The surface that this antibody Fv covered on HypA, a hydrogenase maturation factor from Corynebacterium, was mainly one face of the N-terminal helix, together with the end of a neighboring helix and the loop after it. All structures and binding effects described here were computed, and none was measured.

Target sequence: MHEVALSHQLASAVQRASGGRTVLSVHLEIGALRQVVPESLEYAWGFVTKGSTMEHSDLKIDWVPAKIKCSNGHQRTLDPNEYLDVRCYECDAPTSVIAGEEFAVVDIDVTSDN

Starting design: VH: QVQLVQSGAEVKKPGASVKVSCKASGYTFTGYAINWVRQAPGQGLEWMGEILPESGYAYYDEKFQGRVTMTRDTSISTAYMELSRLRSDDTAVYYCARPDHLSDGDFAYWGQGTTVTVSS VL: DIQMTQSPSFLSASVGDRVTITCRASQSITSSLAWYQQKPEKAPKRLIYKASTLQSGVPSRFSGSGSGTEFTLTISSLQPEDFATYYCQQAIPLPWTFGQGTKLEIK

Computed backbone of the complex, before any changes:
Amino acid sequence: MHEVALSHQLASAVQRASGGRTVLSVHLEIGALRQVVPESLEYAWGFVTKGSTMEHSDLKIDWVPAKIKCSNGHQRTLDPNEYLDVRCYECDAPTSVIAGEEFAVVDIDVTSDN
Amino acid sequence: QVQLVQSGAEVKKPGASVKVSCKASGYTFTGYAINWVRQAPGQGLEWMGEILPESGYAYYDEKFQGRVTMTRDTSISTAYMELSRLRSDDTAVYYCARPDHLSDGDFAYWGQGTTVTVSS
Amino acid sequence: DIQMTQSPSFLSASVGDRVTITCRASQSITSSLAWYQQKPEKAPKRLIYKASTLQSGVPSRFSGSGSGTEFTLTISSLQPEDFATYYCQQAIPLPWTFGQGTKLEIK
Repeated sequence: MHEVALSHQLASAVQRASGGRTVLSVHLEIGALRQVVPESLEYAWGFVTKGSTMEHSDLKIDWVPAKIKCSNGHQRTLDPNEYLDVRCYECDAPTSVIAGEEFAVVDIDVTSDN
Repeated sequence: QVQLVQSGAEVKKPGASVKVSCKASGYTFTGYAINWVRQAPGQGLEWMGEILPESGYAYYDEKFQGRVTMTRDTSISTAYMELSRLRSDDTAVYYCARPDHLSDGDFAYWGQGTTVTVSS
Repeated sequence: DIQMTQSPSFLSASVGDRVTITCRASQSITSSLAWYQQKPEKAPKRLIYKASTLQSGVPSRFSGSGSGTEFTLTISSLQPEDFATYYCQQAIPLPWTFGQGTKLEIK
């Protein structure tokens, strides 16, 4: 499942960053175009991290809106229900995605273990 | 010094299983995932899966799902990869590999490789 | 899965040459790309990670560039020890995938 793969990948990255300390929270940026279901990601996170120092950590997700840009520099934020148009509404030039594909750890909060 | 030292070469018949070990030293074993990558003769690199040593959770590439099992023994800092129902096209060098703290999903450290030959 | 395609698959060059190897991803991987060097009978060695960051201890004649879907590895002045096979690897979504490799041989 898509969210299980993402959760495993995330757990591997967080484990590297935490150095074995207990993880309290994980701050994520996730682009709107990644098609991630938050509840499914939270569930998979609990499953993948069970029995580890990450098990009780909270996922804090910041969504990044999707943005496109045409070859003439016009930019537009895509509405989630908006019809996808590969051409610029203003000048009919081709567009490319410039935001909305993120999946990144911004920071983590850990304890100071004795 | 981070080291990953693998078990020795294996010769197997089709239908058998093989279990390769990877002994880690020079770092806290539970702090980094262990990956398994194989390379058939004259071919490229193929990722097989990754184990999180602290939880014991392993994620496998779909190609190997149902035939591969990745485990570890944290008391001796050792990871294992077992591949069952071997075929002649499983003949390859099998590597364990580990990221560092600078990695995304790429590997800073590699074991020396274990040659597995599957033949009649 | 993200497919990684290297070009060329095979390259013949002389000591002192500048060589470039390209790697294309089937979809954007941002800058999450690594380059490895592998000599016969040896494990791969990471040369570059995050597209352009040189691994400590790797000679400065190696450099990486690119983002999104197109990436290059450049050797500015080829040395005898650089004859090897080179692989790219995407490192952002599972499963991790490698390019098919580029074998660099002495001309």

Residues are numbered sequentially along each chain rather than by an antibody scheme, and binder residues are marked heavy or light. In the starting model, heavy E50, L52, Y57 and Y59 of CDR-H2 gathered around target H8, while heavy E54 reached target S52 and T53. CDR-H3 met target R16 further along the helix, and the backbone of CDR-L3 hydrogen-bonded to target Q9.

The first step, heavy P99D, looked in the prediction like a worse binder than the starting design. This CDR-H3 proline had rested against target R16. The aspartate kept that contact and added a salt bridge to it and a hydrogen bond to target S12, but the backbone of heavy S103 lost its hydrogen bond to the arginine. The proline may have shaped the loop in a way that mattered more than the new polar contacts.

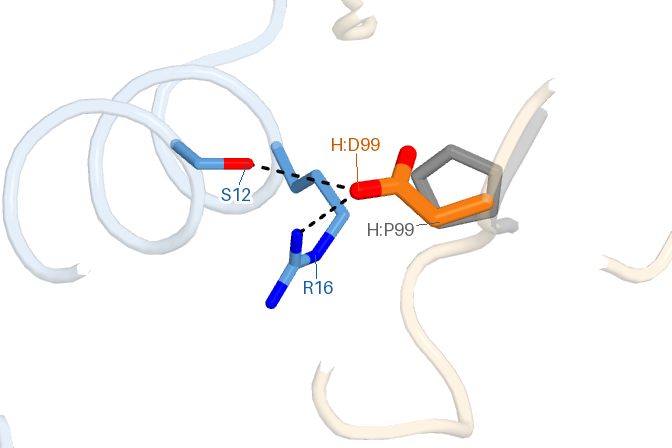
Heavy P99D near target S12 and R16, with the old side chain in gray, the new one in orange and target residues in blue. Each close-up shows one of several predicted models, with close polar atoms joined by dashes; some don't hold up in repeat predictions, and the text doesn't count them.

When heavy Y32A was introduced into the starting design, binding was predicted to weaken. The CDR-H1 tyrosine had only grazed target Q15 and R16, and alanine kept just the faint contact with Q15. Even a loosely placed ring may have helped to shelter the arginine or support the loops around it.

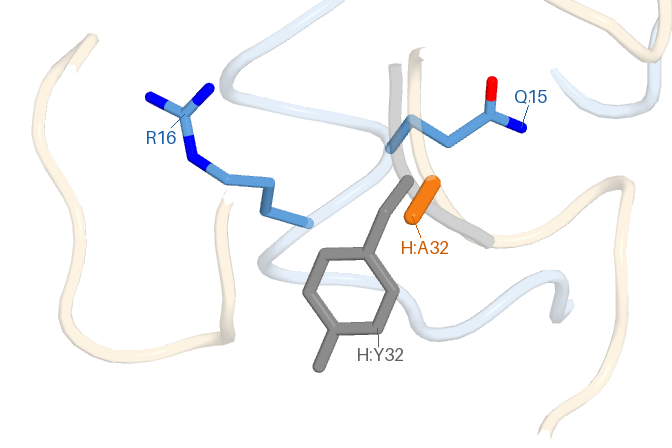
Heavy Y32A beside target Q15 and R16.

The short version for heavy S55R was much worse predicted binding. This CDR-H2 serine had sat at the margin of target V48, K50 and S52. The variant could not be placed reliably on the target, so it offered no contacts to interpret. A long, positively charged side chain plausibly lacked room there or was repelled by target K50.

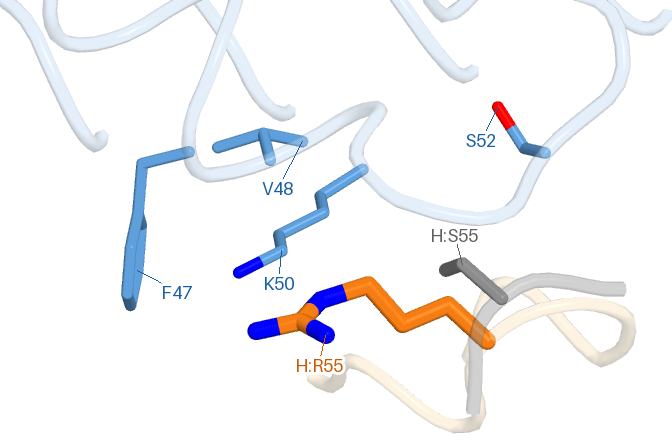
Heavy S55R with target F47, V48, K50 and S52.

In this binder, heavy D104Y sharply reduced computed binding. The CDR-H3 aspartate had hydrogen-bonded to target R16 through its backbone, and with tyrosine no dependable arrangement of the complex emerged. A backbone contact can still depend on the side chain, which here may have set the loop's shape or supplied a favorable charge near the arginine. The starting design remained the best design so far.

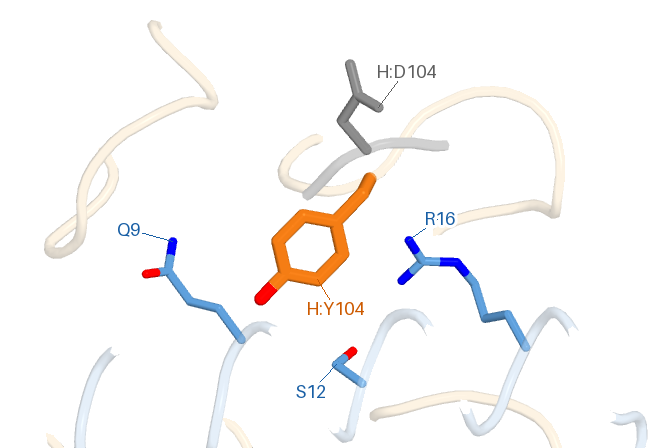
Heavy D104Y with target Q9, S12 and R16.

The next mutation modeled was light I92Y, and it appeared to enhance binding to the target. The CDR-L3 isoleucine had contributed only a backbone hydrogen bond to target Q9. Tyrosine preserved that bond, lay against target R34, and hydrogen-bonded to both R34 and the backbone of target E101. Elsewhere, heavy Y57 gained contact with target V4, while hydrogen bonds from heavy T30 to target Q15 and from heavy E50 to target S12 disappeared. A ring tipped with a hydroxyl can offer an arginine both a flat surface and a polar partner, which probably outweighed those losses. The mutation was carried forward.

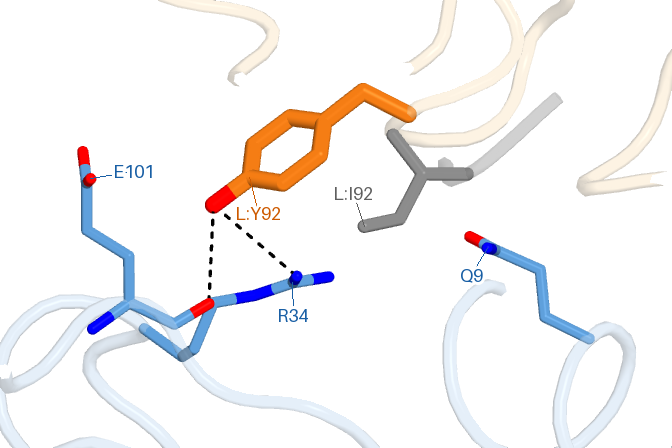
Light I92Y with target Q9, R34 and E101.

On that new background, the prediction for heavy S103E was strongly affinity-reducing. The serine by then only brushed target R16. Glutamate made a backbone hydrogen bond to that arginine and heavy D104 gained a salt bridge with it, while heavy E54 lost a hydrogen bond to target Q15. These contacts did not explain so large a decline, though placing one acid directly beside another may have strained CDR-H3.

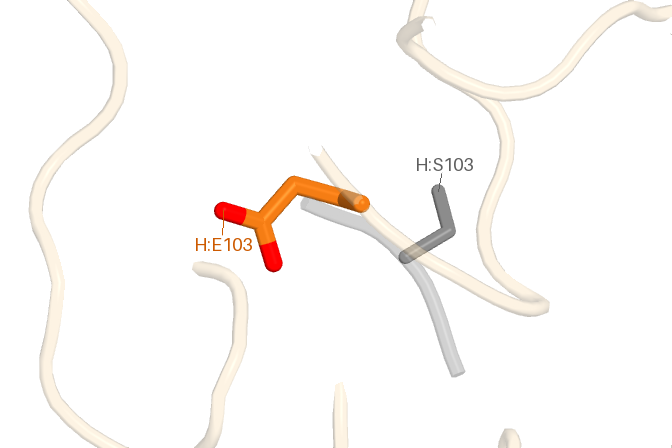
Heavy S103E, with no target residue near enough to be drawn.

The heavy Y32L variant looked like a weaker binder in the model than the best design so far. The tyrosine now lay against target R16, as did the leucine that replaced it, and heavy T30 regained its backbone hydrogen bond to target Q15. The contacts alone gave no reason for the loss. Taken with the alanine result, it suggested that the arginine was better served by an aromatic face than by an aliphatic side chain.

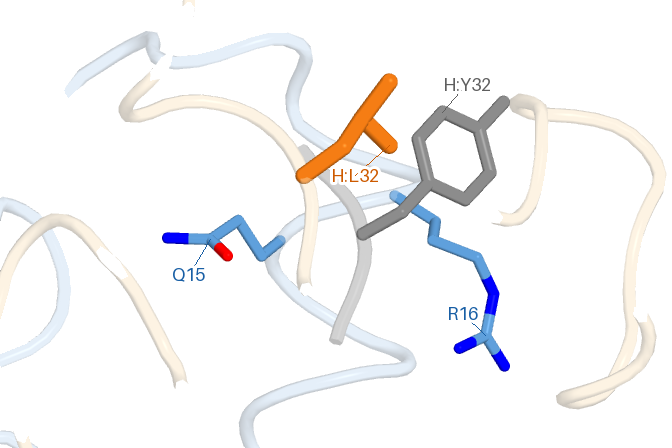
Heavy Y32L beside target Q15 and R16.

With heavy L52S introduced, binding was expected to weaken greatly. The leucine had covered target H8 and S12, one helical turn apart at the center of the site, and the serine variant had no trustworthy placement. Exchanging a branched hydrocarbon for a small polar group probably left a gap where CDR-H2 had been seated on the helix.

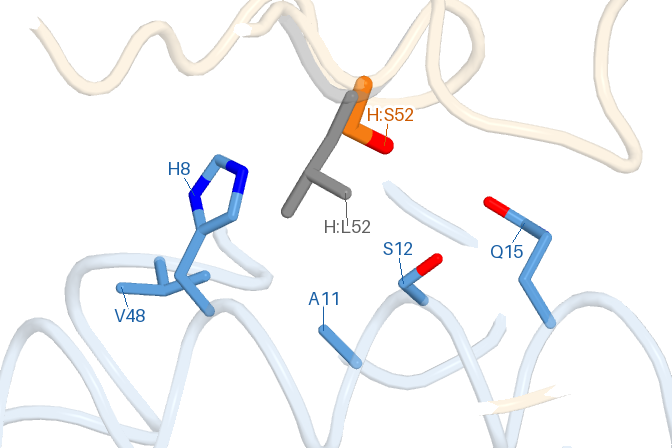
Heavy L52S laid onto the earlier design's pose, with target H8, A11, S12, Q15 and V48.

For heavy Y59P, the prediction in short was far worse binding. The tyrosine had spread across target V4, A5 and H8, whereas the proline variant left the geometry of the complex uncertain. Proline removes the aromatic ring, restricts the backbone and cannot donate a backbone hydrogen bond, so lost packing and a distorted CDR-H2 were both possible causes.

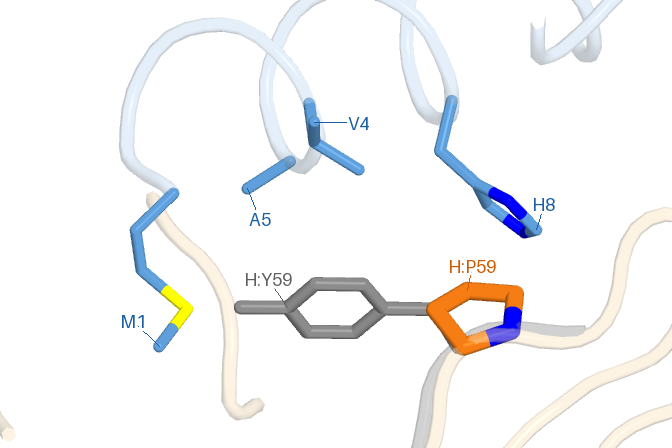
Heavy Y59P laid onto the earlier design's pose, with target M1, V4, A5 and H8.

In the binder carrying light I92Y, heavy H101E boosted predicted binding. The CDR-H3 histidine had made only glancing contact with target R16, and the glutamate had no persistent partner on the target, so direct contacts did not account for the gain. Added negative charge might have attracted the arginine from a distance or favored a useful loop conformation. The mutation was kept, making heavy H101E + light I92Y the best design so far.

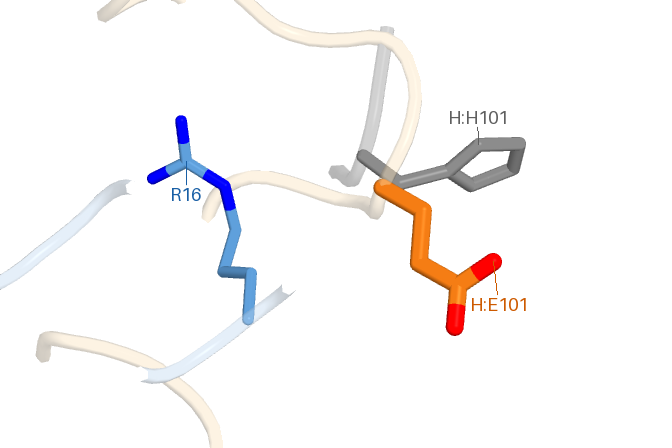
Heavy H101E with target R16.

The following step modeled light L94K, which appeared to impair binding severely. This CDR-L3 leucine had nestled against target A5, H8 and Q9 while its backbone hydrogen-bonded to Q9. With lysine, the model settled on no convincing complex. The likely difficulty was burying a charge in a space that had suited a compact, nonpolar side chain.

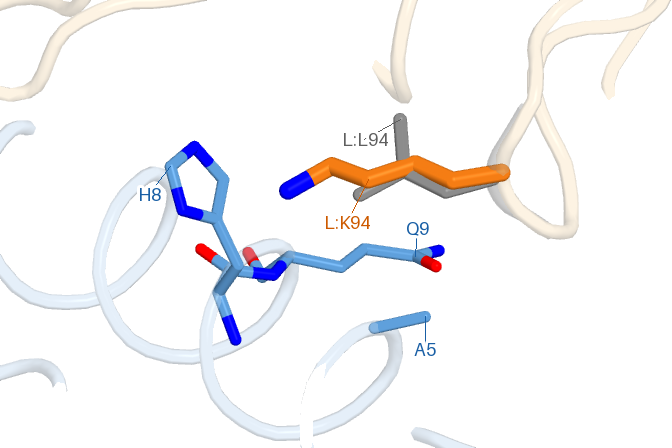
Light L94K laid onto the earlier design's pose, with target A5, H8 and Q9.

Heavy Y32K was computed to be strongly affinity-reducing. Lysine lay against target R16 just as tyrosine had, and heavy E50 lost its packing against target H8. Alanine and leucine had each been a plain setback at this position, although on earlier backgrounds. The larger penalty here was consistent with losing the ring and also setting a positive charge next to the arginine.

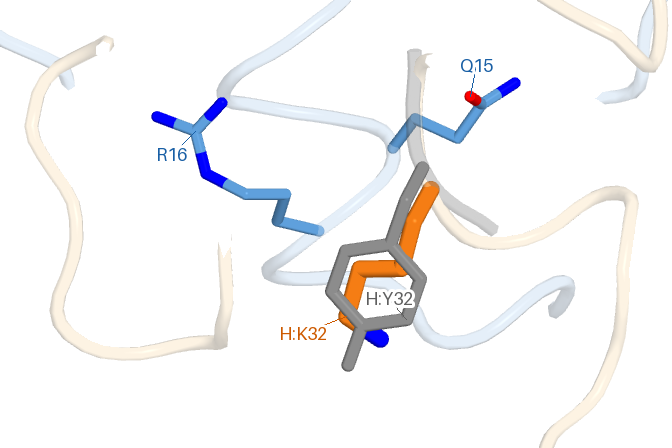
Heavy Y32K beside target Q15 and R16.

In brief, heavy Y59H gave worse predicted binding. Histidine retained the tyrosine's contacts with target A5 and H8 but no longer reached V4, and heavy E50 again ceased to pack against target H8. The smaller, more polar ring seemed to do only part of the tyrosine's work, which fitted a milder loss than proline had caused. Tyrosine stayed in place.

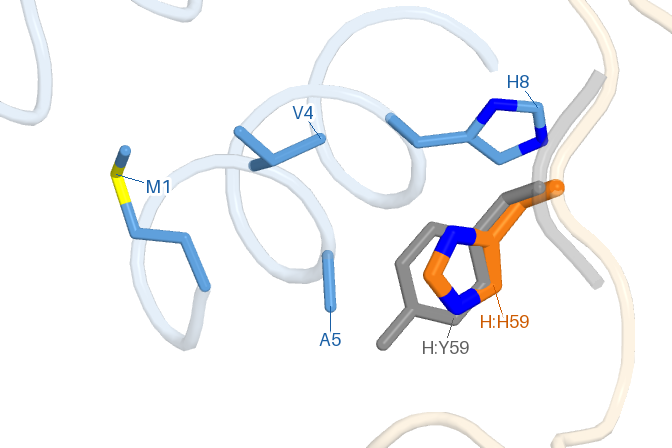
Heavy Y59H with target M1, V4, A5 and H8.

When light P93M was introduced, binding was predicted to improve over the best design so far. The CDR-L3 proline had lightly touched target Q9 and R34. Methionine did the same and also skimmed target H2, while light T30 in CDR-L1 came to rest against target E101. Because the methionine's own contacts were so faint, the benefit may have come from freeing the backbone and letting the light chain settle differently. This mutation was also kept.

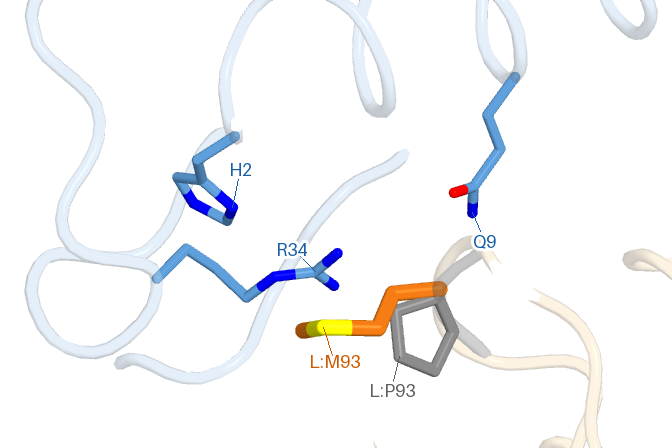
Light P93M with target H2, Q9 and R34.

The best design overall was heavy H101E + light I92Y + light P93M. It was predicted to bind far better than the starting design, with moderate confidence in the modeled interface.

Final design: VH: QVQLVQSGAEVKKPGASVKVSCKASGYTFTGYAINWVRQAPGQGLEWMGEILPESGYAYYDEKFQGRVTMTRDTSISTAYMELSRLRSDDTAVYYCARPDELSDGDFAYWGQGTTVTVSS VL: DIQMTQSPSFLSASVGDRVTITCRASQSITSSLAWYQQKPEKAPKRLIYKASTLQSGVPSRFSGSGSGTEFTLTISSLQPEDFATYYCQQAYMLPWTFGQGTKLEIK

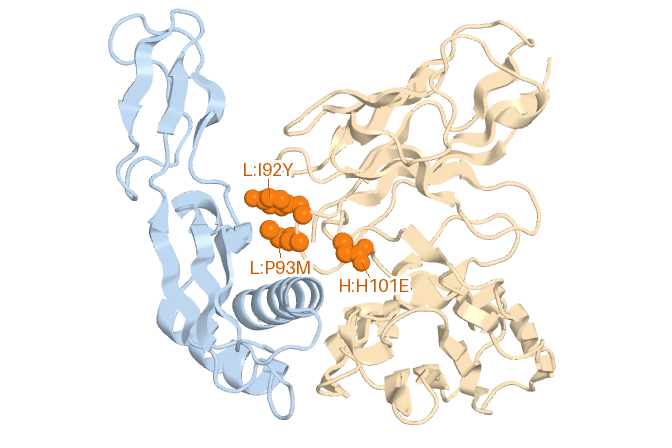
The whole final complex, with the target in pale blue, the binder in pale orange and the side chains of heavy H101E + light I92Y + light P93M as orange spheres.

Along the target's N-terminal helix, the predictions favored nonpolar and aromatic cover around H8: leucine at heavy 52 and light 94, and tyrosine at heavy 59. Heavy E50 and Y57 also met target H8, heavy E54 hydrogen-bonded to target Q15 and T53, and light W96 lay against target Q9, although those four binder positions were never varied. A small serine suited heavy 55, where it finally hydrogen-bonded to the backbone of target V48. Toward target R34 and E101, the predictions preferred tyrosine at light 92, with methionine rather than proline beside it at light 93.

Around target R16, they favored the ring of heavy Y32, proline at heavy 99, and backbone hydrogen bonds from heavy D100, S103 and D104. An added acid helped at heavy 101, out of steady contact, but hurt at heavy 99 and 103 even though a salt bridge formed each time. The other changes to avoid, by these predictions, were positive charge at heavy 32, heavy 55 or light 94, smaller side chains at heavy 32, 52 or 59, and a bulky ring in place of heavy D104.